A phenylalanine lies at the heart of this site, on a target helix that also presents leucines and a tyrosine, with charged side chains and loops nearby. The target is an HsdM-like protein from Rhodobacterales, possibly just one domain of it, and the binder is a 73-residue miniprotein that meets it with helices 1 and 3. Every structure and outcome described here comes from computational prediction rather than measurement.

Target sequence: MSIEKTLFSAADKMRGAMDPGEYKHVALGLLFLRYVSAAFEAKRLEFAKDELIDLEDPEEYQAESVFWVPEKARWNGLAANAKAHDIGVQVDDAMREIEKANPTLQGNPPGFSGIRP

Starting binder: MSDDDIDELMKIPELFFKAVDMKRNGEKLSKEVKDEVKKGHERFKEIFKSGGADKMLNILGKIMEVIYEALMQ

Structure prediction before any mutation:
């Protein structure tokens, strides 16, 4: 079973056990994690062709507008450890790890300059 | 919550992701694509506001704003 099918299947199994707002958040989180991880892995393959690039340097990815994905937040790792009953927690943790690792995601969102507390 | 709302939340980010791929490949975004991205951004913000102050949803909003600003440069 593909990693993508594993993670979305876990979220589907929880649909009946979750309130609709919670399910929505998990499904969106999985969609974003799929995209962010895919972009990261594609860039990592590109970087692997250049022996001078440190594949573990977050700044290399961020300099090319690709979010750094910490190991705990990577799609493959998430699928290997996720279970239906804790997929929501796993998604929350992954999103927080990505936020923490990427300066552009810290603080107020871009475009909200001004009076936000 | 309706299944239509969930379907819409899944489509809007994919529109943005597709537009990002176009720009990465050197393609200039047409006015039509930019208009669709703007419409999707407004709709996403509307749905996002109805989600309250959830921390995960806040992070998703930040990601979408970063992507949106990059697309509309």
């Amino acid at each position: 079973m593909s990693i993508e099918k594993t993670l979305f299947s876990a979220a589907d199994k929880m649909r009946g056990a979750m309130d609709p707002g919670e399910y929505k958040h998990v499904a969106l989180g999985l969609l974003f994690l799929r995209y962010v991880s895919a972009a990261f892995e594609a860039k990592r393959l590109e970087f692997a062709k250049d022996e001078l690039i440190d594949l573990e340097d977050p700044e290399e990815y961020q300099a090319e507008s690709v979010f750094w994905v910490p190991e705990k937040a990577r799609w493959n790792g998430l699928a290997a450890n996720a279970k239906a009953h804790d997929i929501g927690v796993q998604v929350d943790d992954a999103m927080r790890e990505i936020e923490k690792a990427n300066p552009t995601l810290q603080g107020n969102p871009p475009g909200f300059s001004g009076i936000r507390p | 919550m309706s299944d239509d709302d969930i379907d819409e939340l899944m489509k809007i980010p994919e529109l943005f992701f597709k537009a990002v791929d176009m720009k990465r490949n050197g393609e200039k975004l047409s006015k039509e694509v930019k208009d669709e991205v703007k419409k999707g951004h407004e709709r996403f913000k509307e749905i996002f506001k109805s989600g309250g102050a959830d921390k995960m949803l806040n992070i998703l909003g930040k990601i979408m704003e970063v992507i949106y600003e990059a697309l509309m440069q």

Each round makes one substitution in the template, meaning the best binder so far, and is judged against it.

## Round 1: Ile59

Ile59, on binder helix 3, rests against the target's Met95, Arg96 and Glu99. What follows from changing isoleucine 59 to glutamate?

The predicted effect is strongly negative, and the template stays. The variant has no reliable binding pose. A carboxylate is probably a poor replacement for a nonpolar group lying against target Met95, and target Glu99 may repel it despite the neighboring arginine.

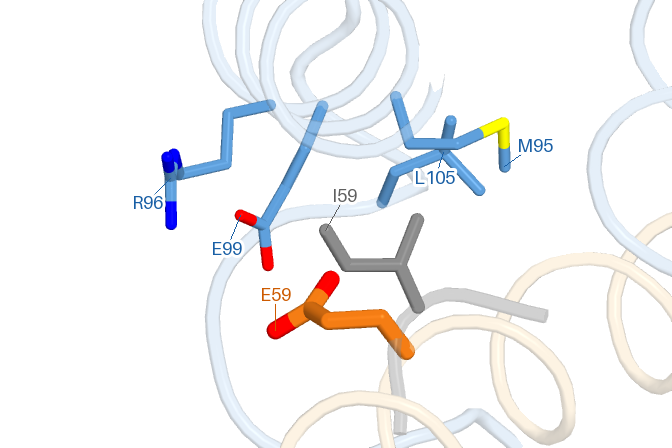
Isoleucine 59 to glutamate, overlaid on the template's pose, with the old side chain gray, the new one orange and target Met95, Arg96, Glu99 and Leu105 blue. In every panel, a dashed line is a polar contact in that particular model; only those that persist from model to model count as bonds in the text.

## Round 2: Glu65

On helix 3, Glu65 leans on target Phe112. How does changing glutamate 65 to glutamine affect the design?

The predicted effect is neutral, so the template is kept. Gln65 makes no lasting contact with the target, which suggests that neither the charge nor the contact with Phe112 contributes much.

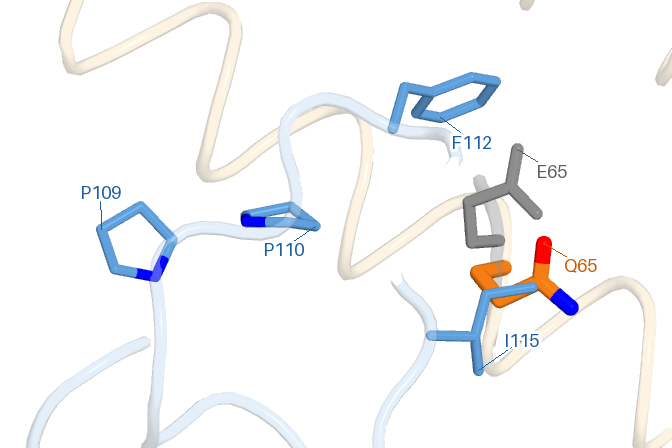
Glutamate 65 to glutamine, with target Pro109, Pro110, Phe112 and Ile115.

## Round 3: Lys62

Lys62, also on helix 3, forms a salt bridge with target Glu99, hydrogen-bonds to the backbone of target Leu105 and Gly107, and lies against Leu105 and Pro109 in that loop. What happens on changing lysine 62 to methionine?

This is expected to hurt and is not adopted. The variant cannot be placed on the target with confidence. Methionine offers a similar reach but lacks the charged amino group, which likely ties the target's acid and loop backbone to the binder.

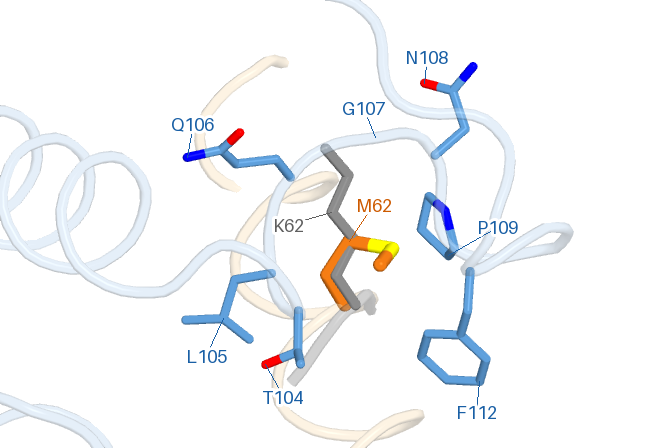
Lysine 62 to methionine, beside the target loop from Thr104 to Pro109.

## Round 4: Glu69

Glu69, late in helix 3, only grazes target Gly111. What comes of changing glutamate 69 to leucine?

No real change is predicted, and the template stands. Leu69 finds no steady partner, so this position seems too peripheral for a hydrophobic side chain to pay off.

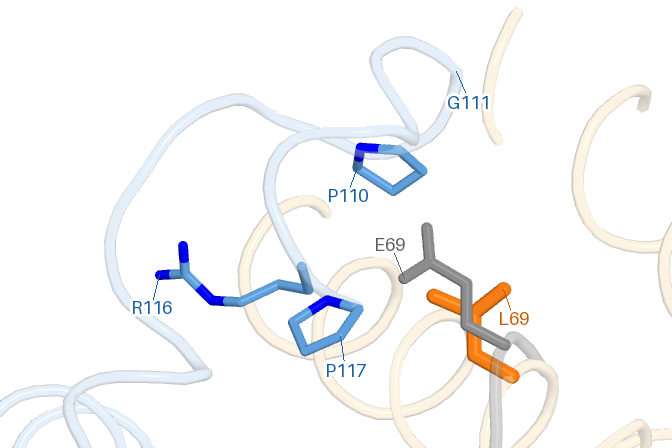
Glutamate 69 to leucine, with target Pro110, Gly111, Arg116 and Pro117.

## Round 5: Phe17

From helix 1, Phe17 nestles against target Leu31, Phe32 and Tyr35. How does the design respond to changing phenylalanine 17 to tyrosine?

The result is a predicted loss, and phenylalanine stays. No dependable pose emerges. The only addition is a hydroxyl, which may be crowded or left without a hydrogen-bond partner in this largely nonpolar patch.

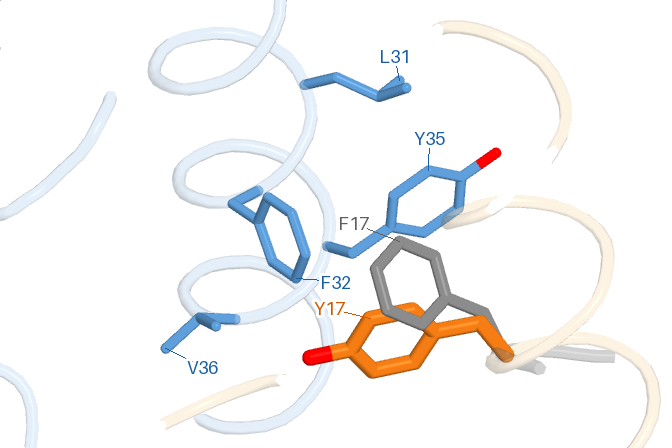
Phenylalanine 17 to tyrosine, with target Leu31, Phe32, Tyr35 and Val36.

## Round 6: Met1

The binder's Met1 sits in the opening loop, with no consistent target contact. What does changing methionine 1 to valine do?

It is expected neither to help nor to hurt, leaving the template as it is. Val1 is equally detached, as one might expect of a chain end away from the interface.

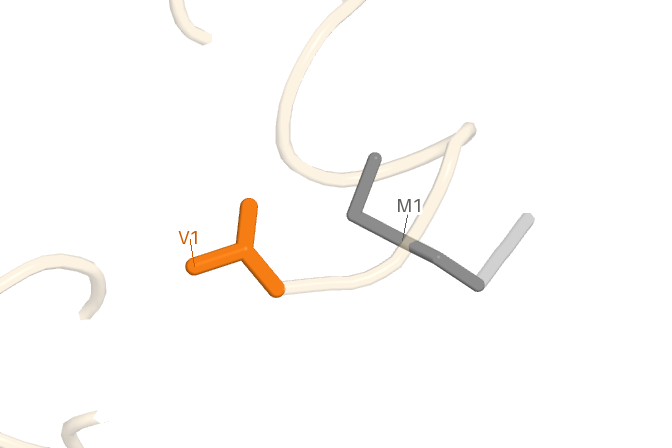
Methionine 1 to valine, with the old binder overlaid on the new pose and no target residue near enough to draw.

## Round 7: Val20

Val20, on helix 1, just brushes target Tyr35. What is the effect of changing valine 20 to histidine?

This brings a predicted gain, and the variant becomes the template. His20 lies against target Tyr35 and hydrogen-bonds both to it and to the backbone of target Ser65. Binder Asp21 also gains packing and a hydrogen bond with Tyr35, while binder Arg24 meets target Val66. The longer, polar ring apparently reaches partners that valine cannot.

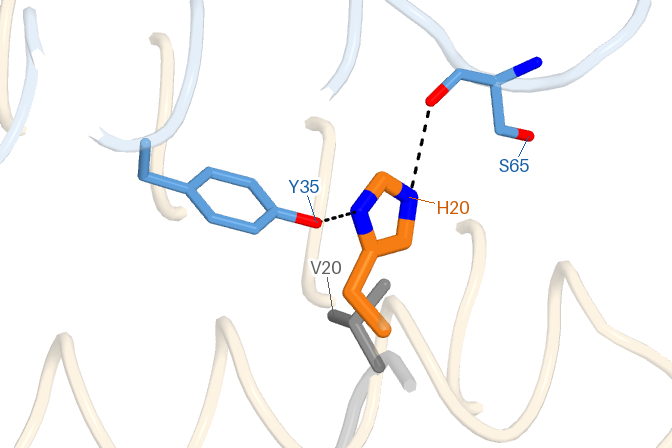
Valine 20 to histidine, with target Tyr35 and Ser65.

## Round 8: Met10

In the new template, Met10 of helix 1 covers target Leu28 and Leu31. Where does changing methionine 10 to glutamate lead?

The predicted effect is negligible, and the substitution is set aside. Glu10 only skims both leucines, and binder Pro13 loses touch with Leu31. The position may be exposed enough for the carboxylate to remain in water.

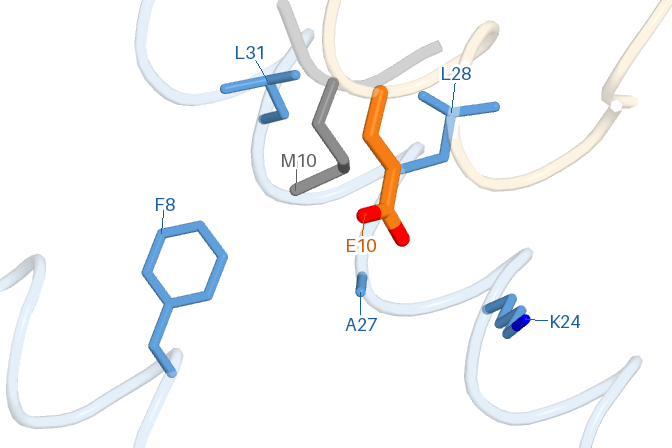
Methionine 10 to glutamate, with target Lys24, Ala27, Leu28 and Leu31.

## Round 9: Ile6

Ile6, early in helix 1, touches target Lys24. What results from changing isoleucine 6 to valine?

Neither gain nor loss is predicted, so isoleucine remains. The shorter side chain has no stable contact, and packing also lapses between binder Asp21 and target Tyr35 and between binder Arg24 and target Val66. These outlying contacts appear dispensable.

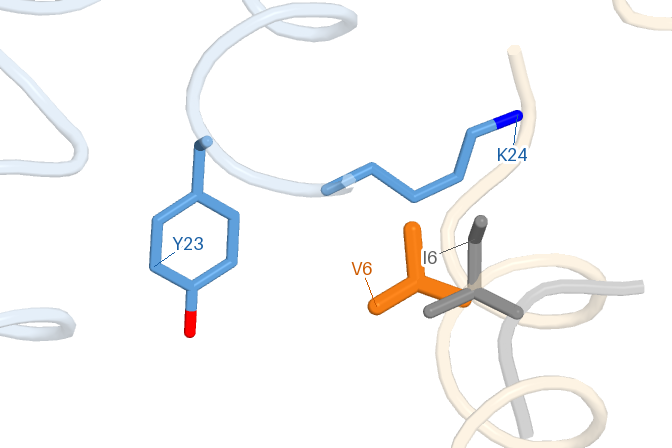
Isoleucine 6 to valine, with target Tyr23 and Lys24.

## Round 10: Phe17

Phe17 still sits against target Leu31, Phe32 and Tyr35. How does changing phenylalanine 17 to methionine turn out?

The predicted effect is negative, and the template holds. Met17 retains only Tyr35. Binder His20 loses its bond to target Ser65 and binder Asp21 lets go of Tyr35, although binder Met56 and Ile67 pick up target Val91 and Tyr35, respectively. Hydrophobicity alone seems insufficient without the ring's broad, flat shape.

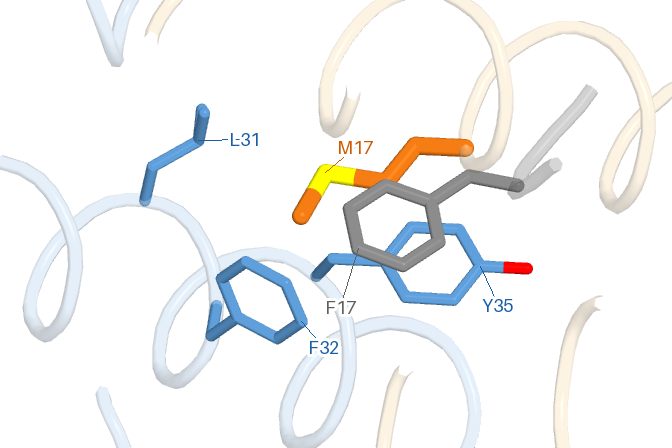
Phenylalanine 17 to methionine, with target Leu31, Phe32 and Tyr35.

## Round 11: Ile59

Ile59 of helix 3 contacts target Met95, Arg96 and Glu99. What about changing isoleucine 59 to valine?

Predicted binding is about level, and the template is retained. Val59 keeps Met95 and Glu99 but not Arg96, and the bond from binder His20 to target Ser65 is among the contacts lost elsewhere. Set beside the glutamate result, this suggests that nonpolar character matters more here than exact size.

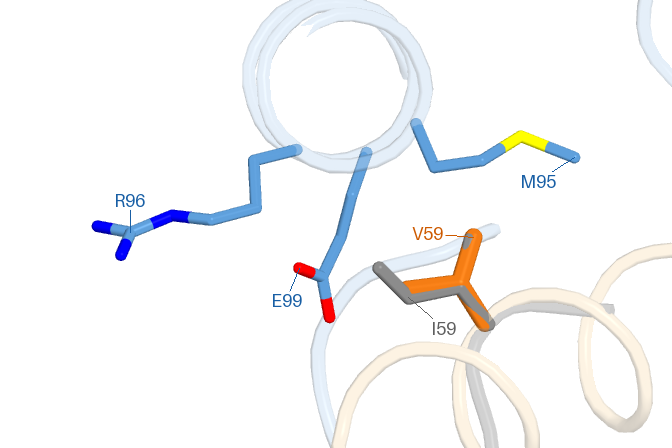
Isoleucine 59 to valine, with target Met95, Arg96 and Glu99.

## Round 12: Met56

Met56, on helix 3, lies against target His25 and Met95. What follows from changing methionine 56 to aspartate?

The predicted effect is neutral, and methionine stays. Asp56 gives up that packing and sits near the like charge of target Asp92, while binder Ile59 trades target Arg96 for Leu105. The contacts do not explain why this is tolerated.

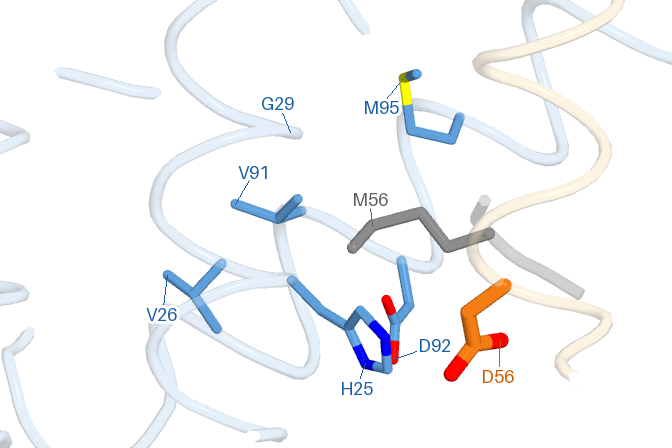
Methionine 56 to aspartate, with target His25, Asp92 and Met95.

## Round 13: Glu14

Glu14, on helix 1, rests on target Leu31. What happens on changing glutamate 14 to aspartate?

This is expected to make little difference, so the template carries on. Asp14 no longer holds Leu31, binder Asp21 stops packing against target Tyr35, and binder Met56 gains target Gly29. Contact from position 14 appears optional.

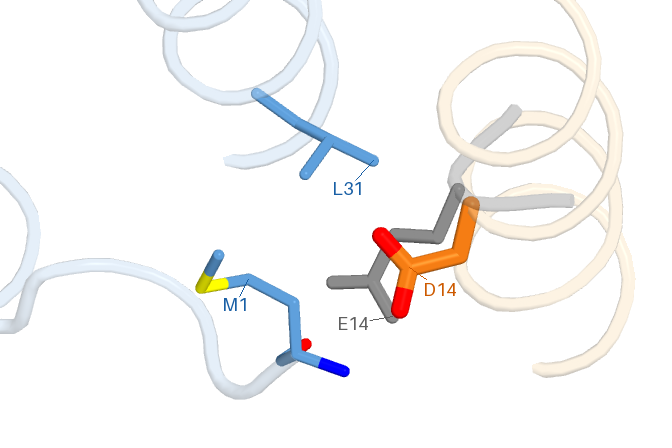
Glutamate 14 to aspartate, with target Met1 and Leu31.

## Round 14: Glu14

The template's Glu14 still touches target Leu31. And what of changing glutamate 14 to glycine?

A loss is predicted, and the variant is dropped. Gly14 makes no steady contact, binder His20 loses its bond to target Ser65, and binder Asp21 releases target Tyr35. Since aspartate gives up Leu31 harmlessly, the likelier cause is glycine's flexibility loosening helix 1.

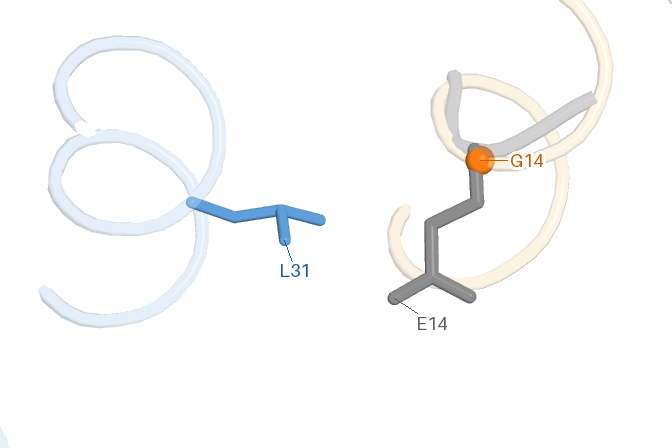
Glutamate 14 to glycine, with target Leu31.

## Round 15: Pro13

Pro13 sits within helix 1, against target Leu31 and Phe32. How does the design fare on changing proline 13 to alanine?

The predicted effect is strongly positive, and this variant, which also carries His20, becomes the template. Ala13 touches only Phe32, but binder Asp3 and Asp7 now reach target Lys24, Asp7 through a salt bridge. Binder Arg24 is no longer near the like charge of target Lys43, while binder Asp21 gives up its earlier packing and hydrogen bond with target Tyr35. Alanine restores the backbone NH that proline lacks, probably allowing a more regular helix that lies better along the target.

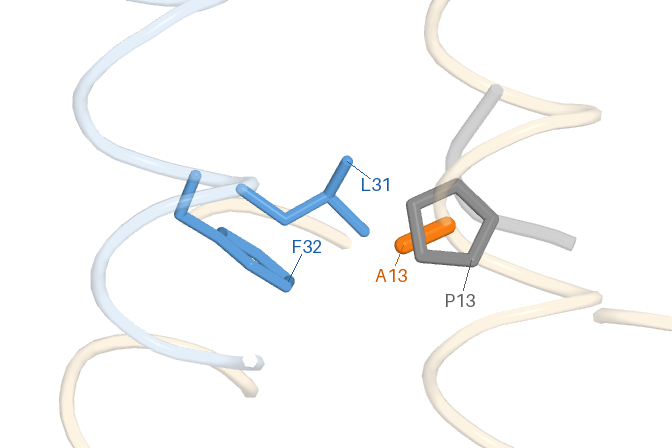
Proline 13 to alanine, with target Leu31 and Phe32.

## Round 16: Phe17

In this template too, Phe17 contacts target Leu31, Phe32 and Tyr35. What comes of changing phenylalanine 17 to arginine?

It is expected to hurt badly and is discarded. Arg17 keeps only Tyr35. Binder Ile6 leaves target Leu28, and backbone hydrogen bonds linking binder His20 to target Ser65 and binder Asp21 to Tyr35 disappear. Like methionine, arginine apparently cannot stand in for the ring, and it also brings charge to a greasy surface.

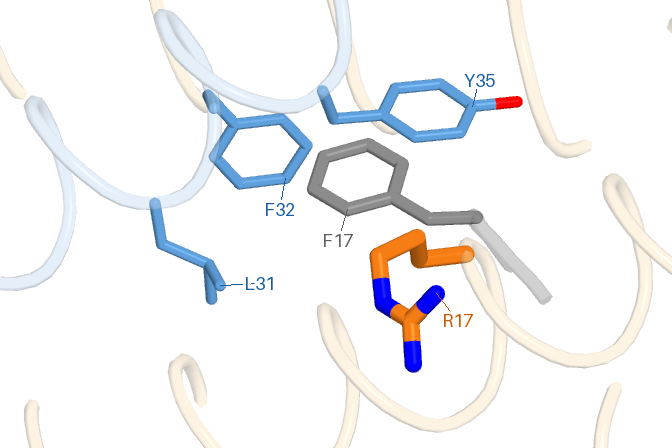
Phenylalanine 17 to arginine, with target Leu31, Phe32 and Tyr35.

## Round 17: Ile63

From helix 3, Ile63 fits against target Phe32, Phe67 and Leu105. What does changing isoleucine 63 to methionine do?

No clear change is predicted, and isoleucine remains. Met63 keeps those partners and adds target Met95 and Ile98, while binder Phe48 meets target Phe112. Either hydrophobic side chain seems to serve, and extra contacts need not mean a better design.

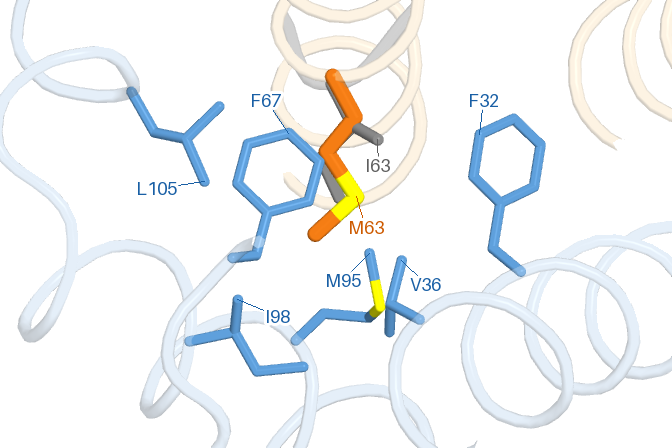
Isoleucine 63 to methionine, with target Phe32, Phe67, Met95, Ile98 and Leu105.

## Round 18: Met56

Met56 of helix 3 now touches target His25, Gly29, Asp92 and Met95. What is the effect of changing methionine 56 to threonine?

The prediction is essentially unchanged, as is the template. Thr56 hydrogen-bonds to Asp92 and still touches Met95, while binder Asp7 and Met10 stop packing against target Lys24. Since aspartate is also tolerated, this position appears permissive.

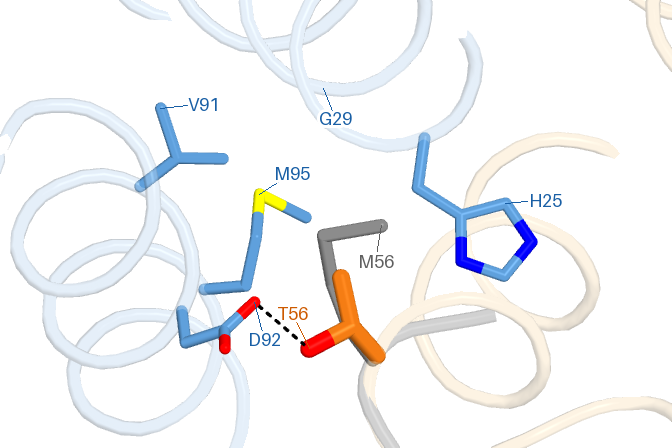
Methionine 56 to threonine, with target His25, Gly29, Asp92 and Met95.

## What the target wants

The best design is the round 15 template, which carries valine 20 to histidine and proline 13 to alanine. It has a confidently modelled interface and a large predicted gain over the start.

Final binder: MSDDDIDELMKIAELFFKAHDMKRNGEKLSKEVKDEVKKGHERFKEIFKSGGADKMLNILGKIMEVIYEALMQ

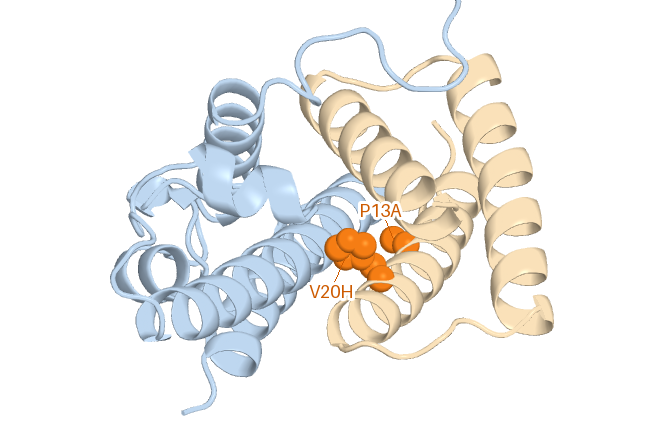
The final complex, with the target pale blue, the binder pale orange and the substituted Ala13 and His20 side chains as orange spheres.

The predictions favor a hydrophobic center around target Phe32. Binder position 17 prefers phenylalanine to tyrosine, methionine or arginine. Position 59 suits isoleucine or valine against target Met95, and position 63 takes isoleucine or methionine. Binder Leu60 and Met64 also lie against Phe32 but are untested.

Around that center, the predictions favor lysine at binder position 62, for target Glu99 and the Leu105 backbone, and histidine at 20, for target Tyr35 and Ser65. Alanine at 13 is favored too, and accompanies a salt bridge from binder Asp7 to target Lys24. Positions 1, 6, 10, 56, 65 and 69 tolerate the substitutions tried without benefiting. The predictions argue against charge at 17 or 59, against removing the amino group at 62, and against the helix-breaking proline at 13 or glycine at 14.